Researcher: The target is the Blr6173 protein: MQPKNPLDWMLSEALDSLTRAERLRQQFGRQEACWEPPIDVLETEHELLILVALPGVNPDNVETVIHDGALVISGQRTLPPELRNARIHRLELPQGRFERRIALPLGRYAISRFVMDGCVALRLAKS

The starting design is a 64-residue minibinder: SSWEEFRRFLNLAARVYDRAVEMGASEERKDEIVSQLASQLKKLYPQISESQIRLLIKRYPPKN

In silico complex, binder last:
Amino acid sequence: MQPKNPLDWMLSEALDSLTRAERLRQQFGRQEACWEPPIDVLETEHELLILVALPGVNPDNVETVIHDGALVISGQRTLPPELRNARIHRLELPQGRFERRIALPLGRYAISRFVMDGCVALRLAKS
Amino acid sequence: SSWEEFRRFLNLAARVYDRAVEMGASEERKDEIVSQLASQLKKLYPQISESQIRLLIKRYPPKN
């Protein structure tokens, strides 16, 4: 005889759904460990400018590494603390760990980071 | 996208939490519900910390 607690039934159904999704992902797919911000890569005679769509992210908290001819950009995006108590009506901008790998033209670069019109901008100066 | 998929599962979890609030569940019971749902969501979306998932479950209104 099952209990008459509808909350327990709703919780169990939700947990079962999540468990089934996890099993299917393990069986048939690859899990995405990080989300990938959209980017623009622009080049002038003297530099590459990479614009990363990371609204609200402090550039000082973005990790950049050049490895095997690619720039790897990574970090974390969360709500600012002053908005963590806000009522959410829509939350379409991705949150959590992000990572993007960008193949670079051959050459040596000096990297600087700044904010440009709501993006995190990476300037790679050609040497 | 994985963020769209996350939002759908978040909506599922938020429905359970909202029902618990509507029924007047104890704070202990609500914490247990959020913990179980967040633990499972963390397994699906390791890029999002469990503390953030817990926050989102409580703040995300489920769609009708």

Where do they meet?

Modeller: The binder's first two helices lie along a target helix with a hydrophobic stripe of L7, L11, L15 and L18, followed by charged E22 and R25. Its third helix, tail and W3 reach the target loop from R84 to Q95. Every structure and binding effect here is computed, not measured.

Researcher: The first round swaps K43E, Q47N and Y60Q into the binder. K43 in helix 2 touches target E22; in the loops, Q47 meets target A33 and R97, and Y60 target I88. What is the consequence for binding?

Modeller: Greatly reduced predicted binding. E43 puts a negative charge beside target E22, N47 trades the backbone bond with target R97 for a hydrogen bond to A33, and Q60 only grazes its partners. Repulsion and lost packing may both contribute.

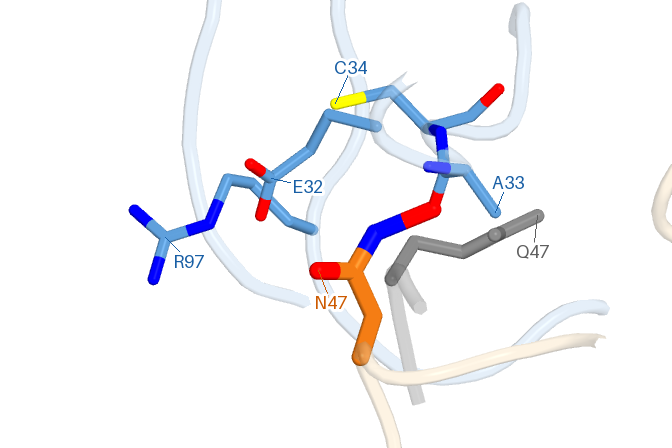
Q47N near target E32, A33, C34 and R97, with the old side chain gray, the new orange and target residues blue. Only one of the repeated predictions is pictured each time, with dashes for its possible hydrogen bonds; only those that persist from model to model count as bonds in the text.

Researcher: In which direction do L37H, Q40N, K43T and Q52E push binding? Along helix 2, L37 touches target L11 and L15, Q40 target L18, and K43 target E22. Q52 in helix 3 skims target Q95.

Modeller: Sharply downward in the prediction, with no reliable placement. Polar histidine may suit the leucine stripe poorly.

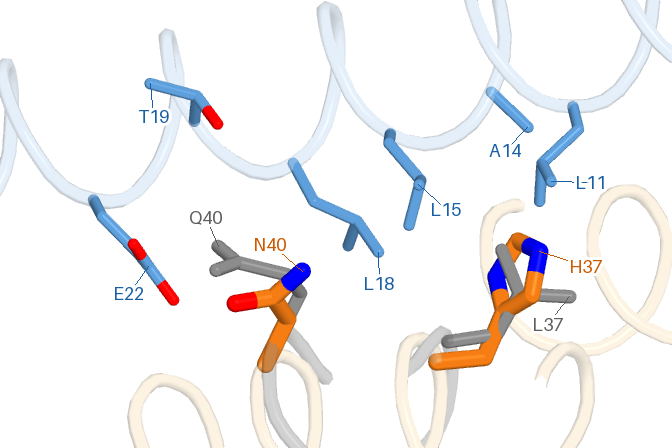
L37H and Q40N near target L11, L15, L18 and T19.

Researcher: True or false: R7E, F9N and R59N would boost affinity. In helix 1, R7 grazes target L91 and E92, and F9 covers target L18 and A21. R59 in helix 3 contacts target R84, N85 and I88.

Modeller: True, predicted affinity goes up, and this becomes the parent for further swaps. E7 forms a salt bridge with target R90 and bonds to the L91 backbone, despite nearby E92. N59 adds a backbone bond with target I88, while N9 still touches target L18. Firmer loop contacts are the likely benefit.

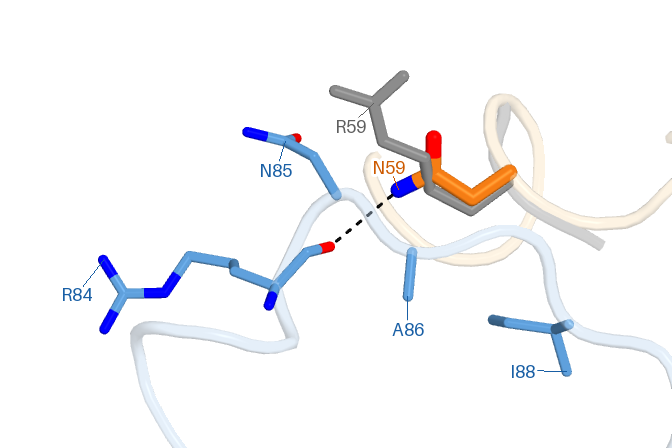
R59N near target R84, N85, A86 and I88.

Researcher: Are E7D, Q36H, L44K and Y60S deleterious? E7 holds that salt bridge, and Y60 touches target I88. In helix 2, Q36 meets target L15, and L44 target L18, A21, E22 and R25.

Modeller: Yes, severely by prediction, and the docking is uncertain. Shorter aspartate may not reach target R90, and lysine may repel target R25.

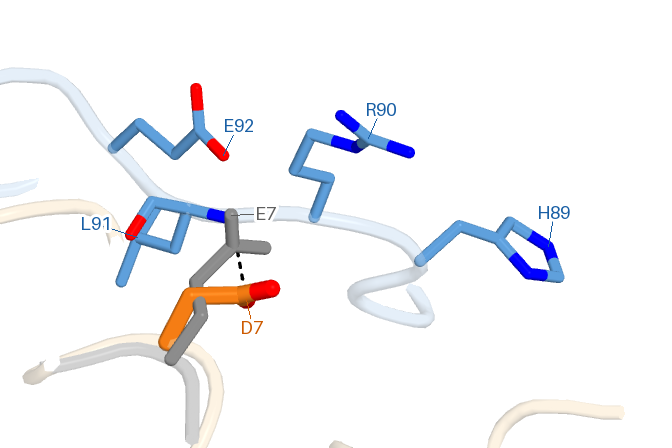
E7D near target H89, R90, L91 and E92.

Researcher: Summarise the effect of I33D, I48A, L56M and Y60L. I33 in helix 2 rests on target L7 and L11, loop residue I48 on target Q95, L56 in helix 3 on target L91, and Y60 on target I88.

Modeller: Much weaker predicted binding, without a dependable structure. Burying aspartate against leucines is one plausible cost.

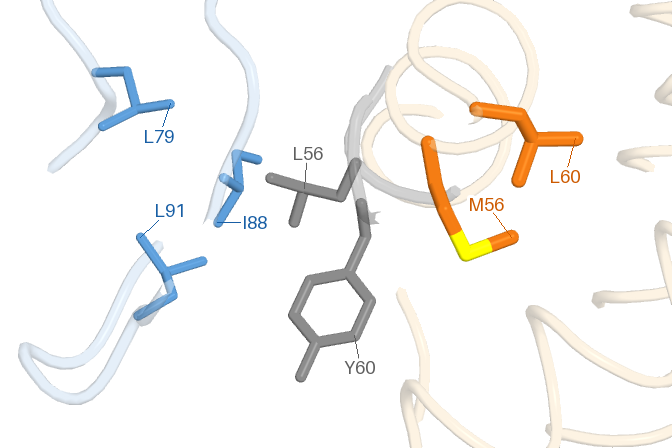
L56M and Y60L, overlaid on the parent's pose, near target L79, I88 and L91.

Researcher: Which way do M23V, Q40N, L44W and L55D move binding? M23 in helix 1 touches target L7, Q40 now hydrogen-bonds to target T19 and E22, L44 sits beside target A21, and L55 in helix 3 meets target R84.

Modeller: Far downward, as modelled. No trustworthy complex emerges, so crowding by the bulky tryptophan is only a guess.

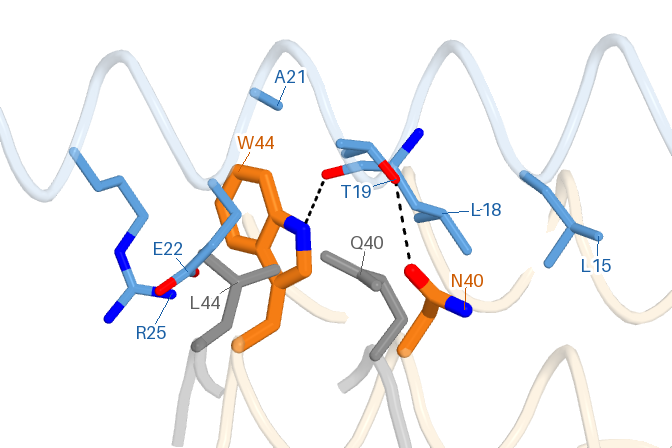
L44W and Q40N near target L18, T19, E22 and R25.

Researcher: True or false: A20Q, L41S and Q47L would raise affinity. A20 in helix 1 faces target L7, L41 in helix 2 target L18, and Q47 target C34 and R97.

Modeller: False; predicted affinity drops steeply, and the binder's position is unclear. Polar side chains at 20 and 41 probably erode its hydrophobic face.

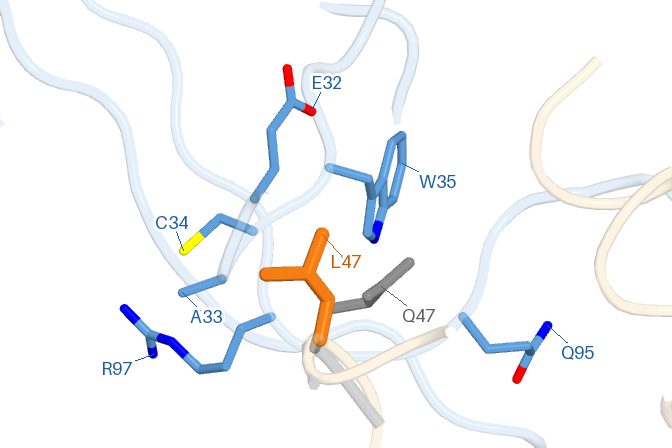
Q47L, overlaid on the parent's pose, near target A33, C34 and R97.

Researcher: Do Q40N, L44N and Y45K harm binding? Q40 bonds to target T19 and E22, L44 lies against target L18, A21 and E22, and loop residue Y45 bonds to target R25.

Modeller: Yes, the predicted harm is large. N40 keeps its bond to target T19 but not E22, N44 hardly reaches the target, and K45 makes no lasting contact. Binder E7 also loses its salt bridge. The end of helix 2 seems to lose its grip.

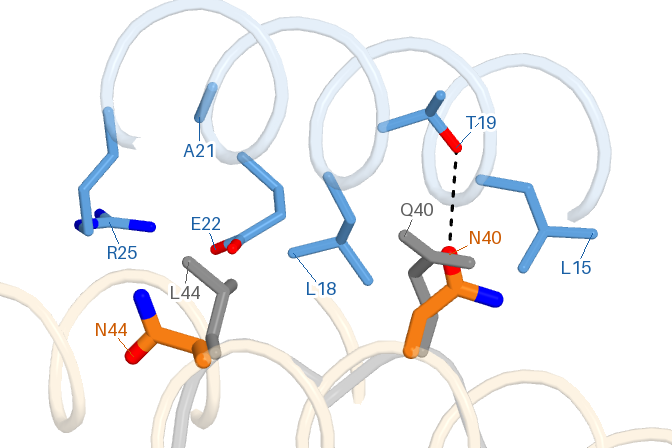
Q40N and L44N near target L18, T19, E22 and R25.

Researcher: Summarise the consequence of S2G, F6M, R19Q and Q36R. In helix 1, S2 brushes target R25, F6 brushes target L91, and R19 lies on target L7 and M10. Q36 touches target L15.

Modeller: Strongly reduced predicted binding. Q19 and R36 keep the same partners, but G2 and M6 disengage, and binder E7 loses its salt bridge. Flexible glycine might loosen the helix, though the contacts explain little of so large a drop.

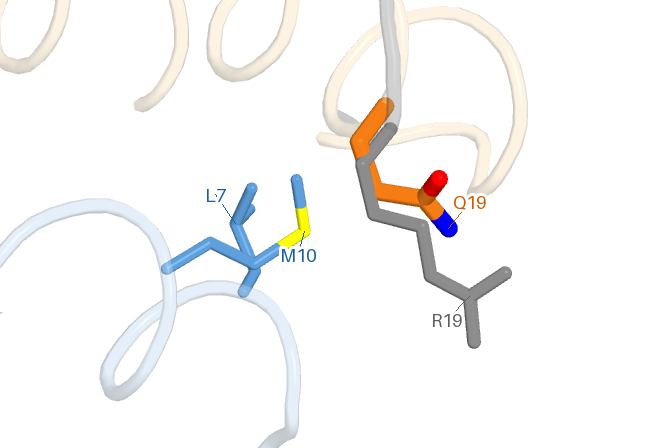
R19Q near target L7 and M10.

Researcher: Where do L12Y, Q40S and L41E push binding? L12 in helix 1 skims target A14, S17 and L18. Q40 and L41 both touch target L18, with Q40 also bonding to target T19 and E22.

Modeller: Steeply downward, by prediction. Y12 stays marginal, S40 loses those hydrogen bonds, and E41 presses a charge against target L18, probably at a cost in shedding water.

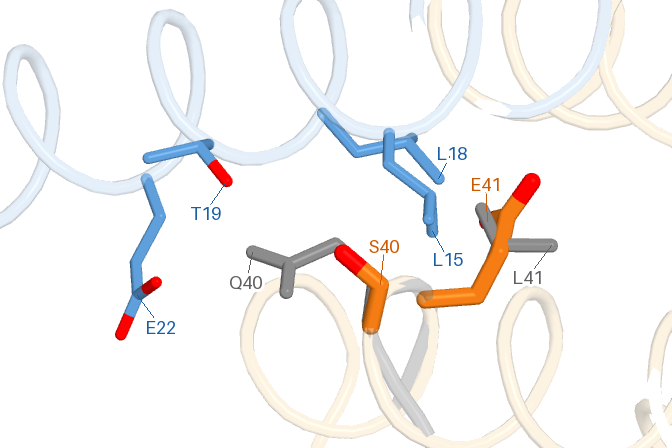
Q40S and L41E near target L15, L18, T19 and E22.

Researcher: True or false: L12V, R29N and K63G would strengthen binding. L12 is only lightly engaged, R29 in helix 2 forms a salt bridge with target D8, and tail residue K63 grazes target I88 and H89.

Modeller: False; computed affinity goes down. V12 settles against target A14 and L18, but N29 loses the bridge and G63 disengages. The lost charge pair may outweigh the added packing.

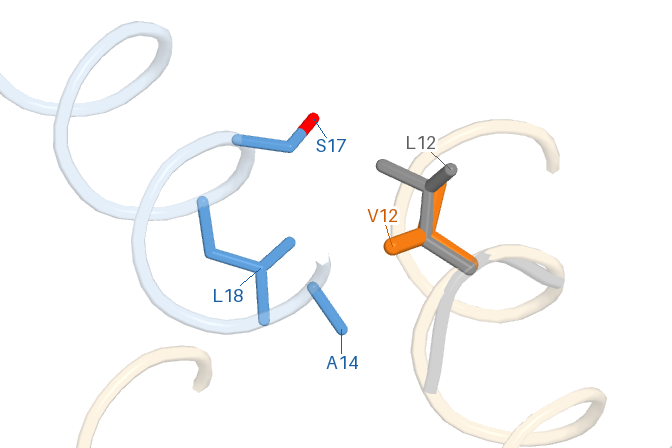
L12V near target A14, S17 and L18.

Researcher: Are Q40K, K58R and P61V deleterious? Q40 contacts target L18, T19 and E22, K58 in helix 3 has no stable partner, and tail residue P61 rests on target R87 and I88.

Modeller: No; they are predicted to be advantageous, giving a new parent. V61 adds contact with target H89 and a backbone bond with I88. K40 retains target L18 and T19, and R58 stays free. Valine has the backbone NH that proline lacks, a plausible but unisolated source of the gain.

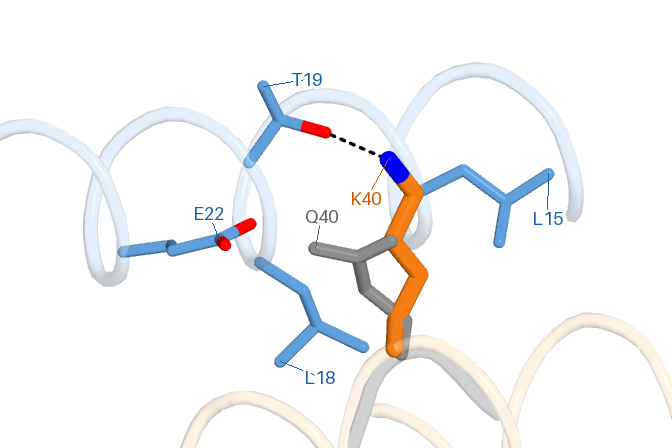
Q40K near target L15, L18, T19 and E22.

Researcher: Summarise what W3G, A20I and L44M do. W3 in helix 1 nestles against target W35, P94 and Q95, A20 meets target L7, and L44 target L18, A21, E22 and R25.

Modeller: Reduced predicted binding. G3 only brushes target L91 and E92, I20 keeps target L7, and M44 loses target L18. Removing the large aromatic ring is a likely cost.

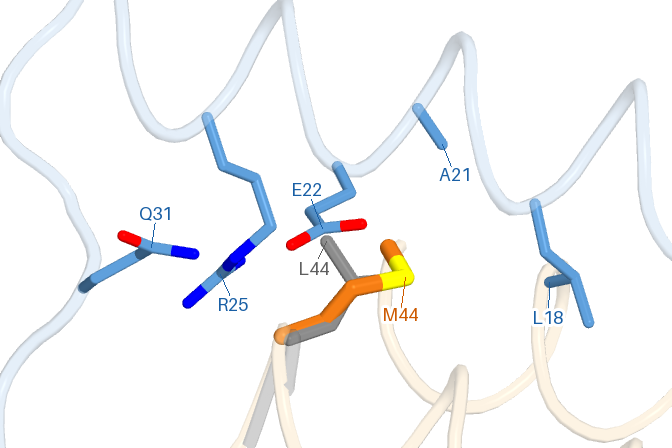
L44M near target L18, A21, E22 and R25.

Researcher: In which direction do S2V, L44I, R54E and L56F push binding? S2 and helix 3's R54 lack steady partners, L44 has the contacts just described, and L56 touches target L91.

Modeller: Upward in the prediction, so this is now the parent. F56 reaches target L79, I88 and Q95 as well as L91. I44 keeps target L18, E22 and R25, V2 grazes target R25, and E54 stays free. The phenyl ring probably fills space that leucine leaves open, though the swaps share the credit.

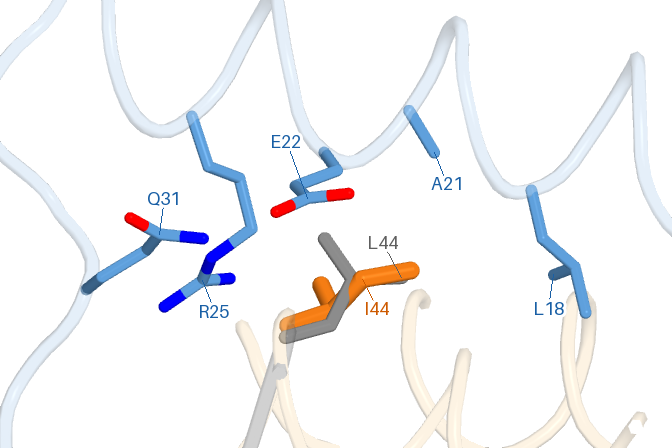
L44I near target L18, A21, E22 and R25.

Researcher: True or false: R19Y, K40M and P46K would boost affinity. R19 lies on target L7 and M10, K40 contacts target L18 and T19, and loop residue P46 skims target E32 and A33.

Modeller: False; predicted affinity stays about level, and the parent stands. Y19 adds target P6, M40 keeps its neighbours without the hydrogen bond, and K46 remains peripheral. Binder M23 loses target L7, so small gains and losses may cancel.

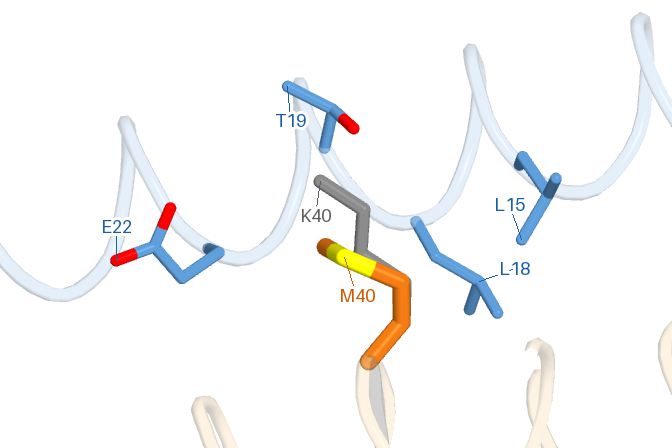
K40M near target L15, L18, T19 and E22.

Researcher: Are V2D, L37Y and P46R damaging? V2 brushes target R25, L37 sits against target L11 and L15, and P46 skims target E32 and A33.

Modeller: Yes, heavily, as modelled. D2 and R46 stay peripheral, while Y37 adds target A14 and L18, which binder L12 loses. Binder W3 also leaves target W35. Tyrosine may displace neighbours instead of filling a gap.

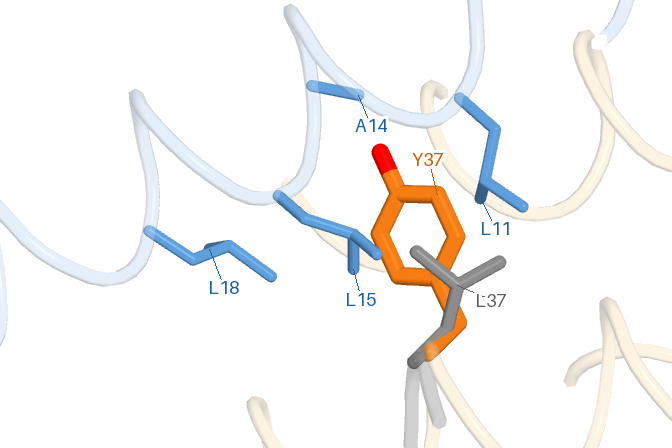
L37Y near target L11, A14, L15 and L18.

Researcher: Summarise the effect of Q36H, I44K, F56I and N59S. Q36 grazes target L11 and L15, and I44 meets target L18, E22 and R25. F56 spans target L79, I88, L91 and Q95, and N59 contacts target R84, N85 and I88.

Modeller: Greatly reduced predicted binding. H36 touches target L15, but K44 loses target L18 and brings positive charge near R25. I56 keeps only target L91, and S59 only target I88. Both the helix and loop contacts appear to suffer.

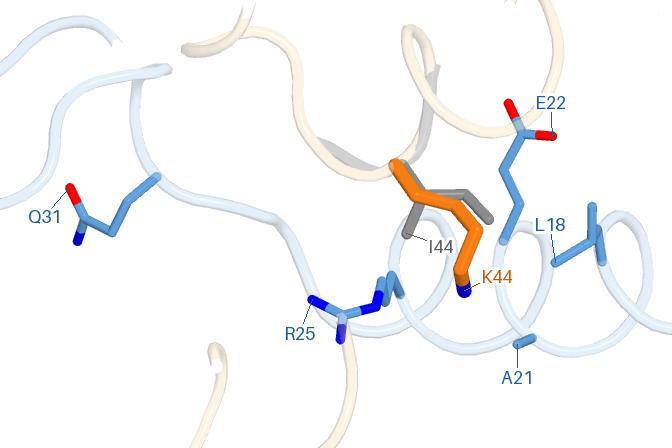
I44K near target L18, A21, E22 and R25.

Researcher: Which way do W3S, L12F, R19M and I48H send binding? W3 touches target W35, P94 and Q95, L12 now target A14 and L18, R19 target L7 and M10, and I48 target Q95.

Modeller: Far downward, by prediction. M19 and H48 keep their partners, but S3 meets only target E92, and F12 makes just glancing contact. Binder F56 also loses target L79. Lost hydrophobic packing is the likely reason.

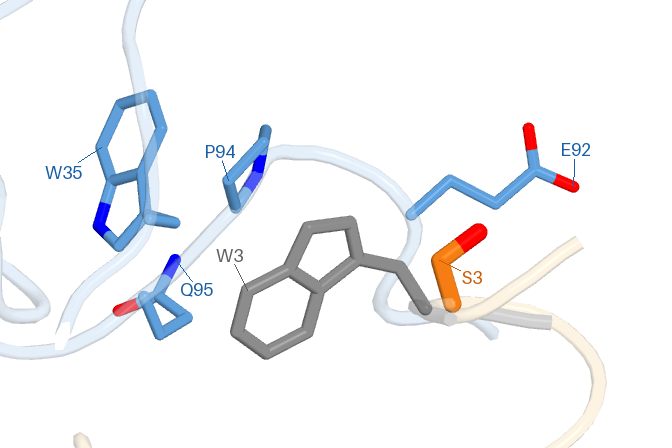
W3S near target W35, E92, P94 and Q95.

Researcher: True or false: E7K, K40L and Q47D would raise affinity. E7 pairs with target R90 and touches L91, K40 contacts target L18 and T19, and Q47 target C34 and R97.

Modeller: False; expected affinity falls. D47 gains a bond to the target C34 backbone, but K7 loses the salt bridge and L40 the bond to target T19. Those losses, with binder W3 leaving target W35, may outweigh the gain.

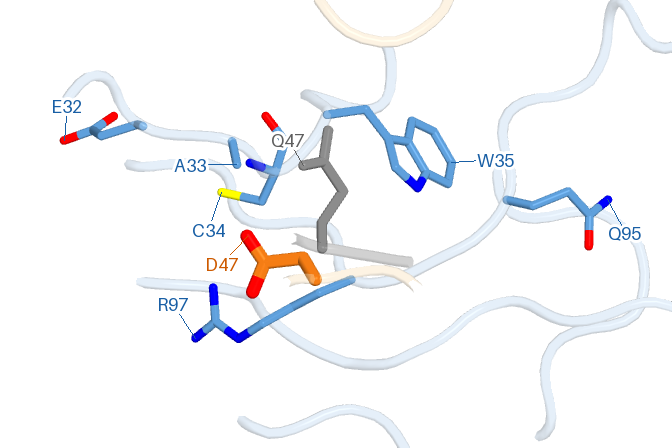
Q47D near target A33, C34 and R97.

Researcher: Which design is best overall?

Modeller: The parent carrying S2V, R7E, F9N, Q40K, L44I, R54E, L56F, K58R, R59N and P61V. It is predicted to bind far better than the start, with a confidently modelled interface: SVWEEFERNLNLAARVYDRAVEMGASEERKDEIVSQLASKLKKIYPQISESQIELFIRNYVPKN

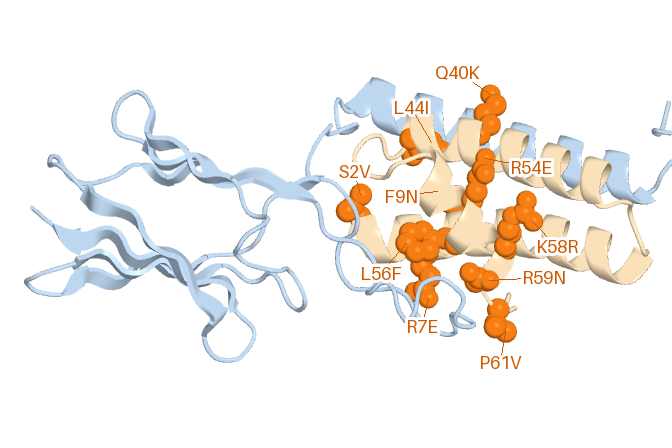
The final complex, with the target pale blue, the binder pale orange and side chains that differ from the start as orange spheres.

Researcher: What does this target want from a binder?

Modeller: Along the target's leucine stripe, the predictions favor a hydrophobic face of modest side chains: binder L12, V16, A20, I33, L37 and L41, with leucine or isoleucine at 44. Salt bridges flank it, from binder R29 to target D8 and binder E5 to target R25. Position 40 seems to suit long side chains such as lysine, glutamine or methionine.

At the target's loops, they favor aromatic binder W3 and F56, glutamate at 7 facing target R90, and backbone hydrogen bonds from binder N59 and V61 to target I88 and from binder Q47 to target R97.

Because the swaps come in groups, each preference is an inference. The predictions argue against acids at binder 33 or 41, lysine at 44, bulky rings at 12, 37 or 44, glutamate at 43 beside target E22, and shrinking binder W3.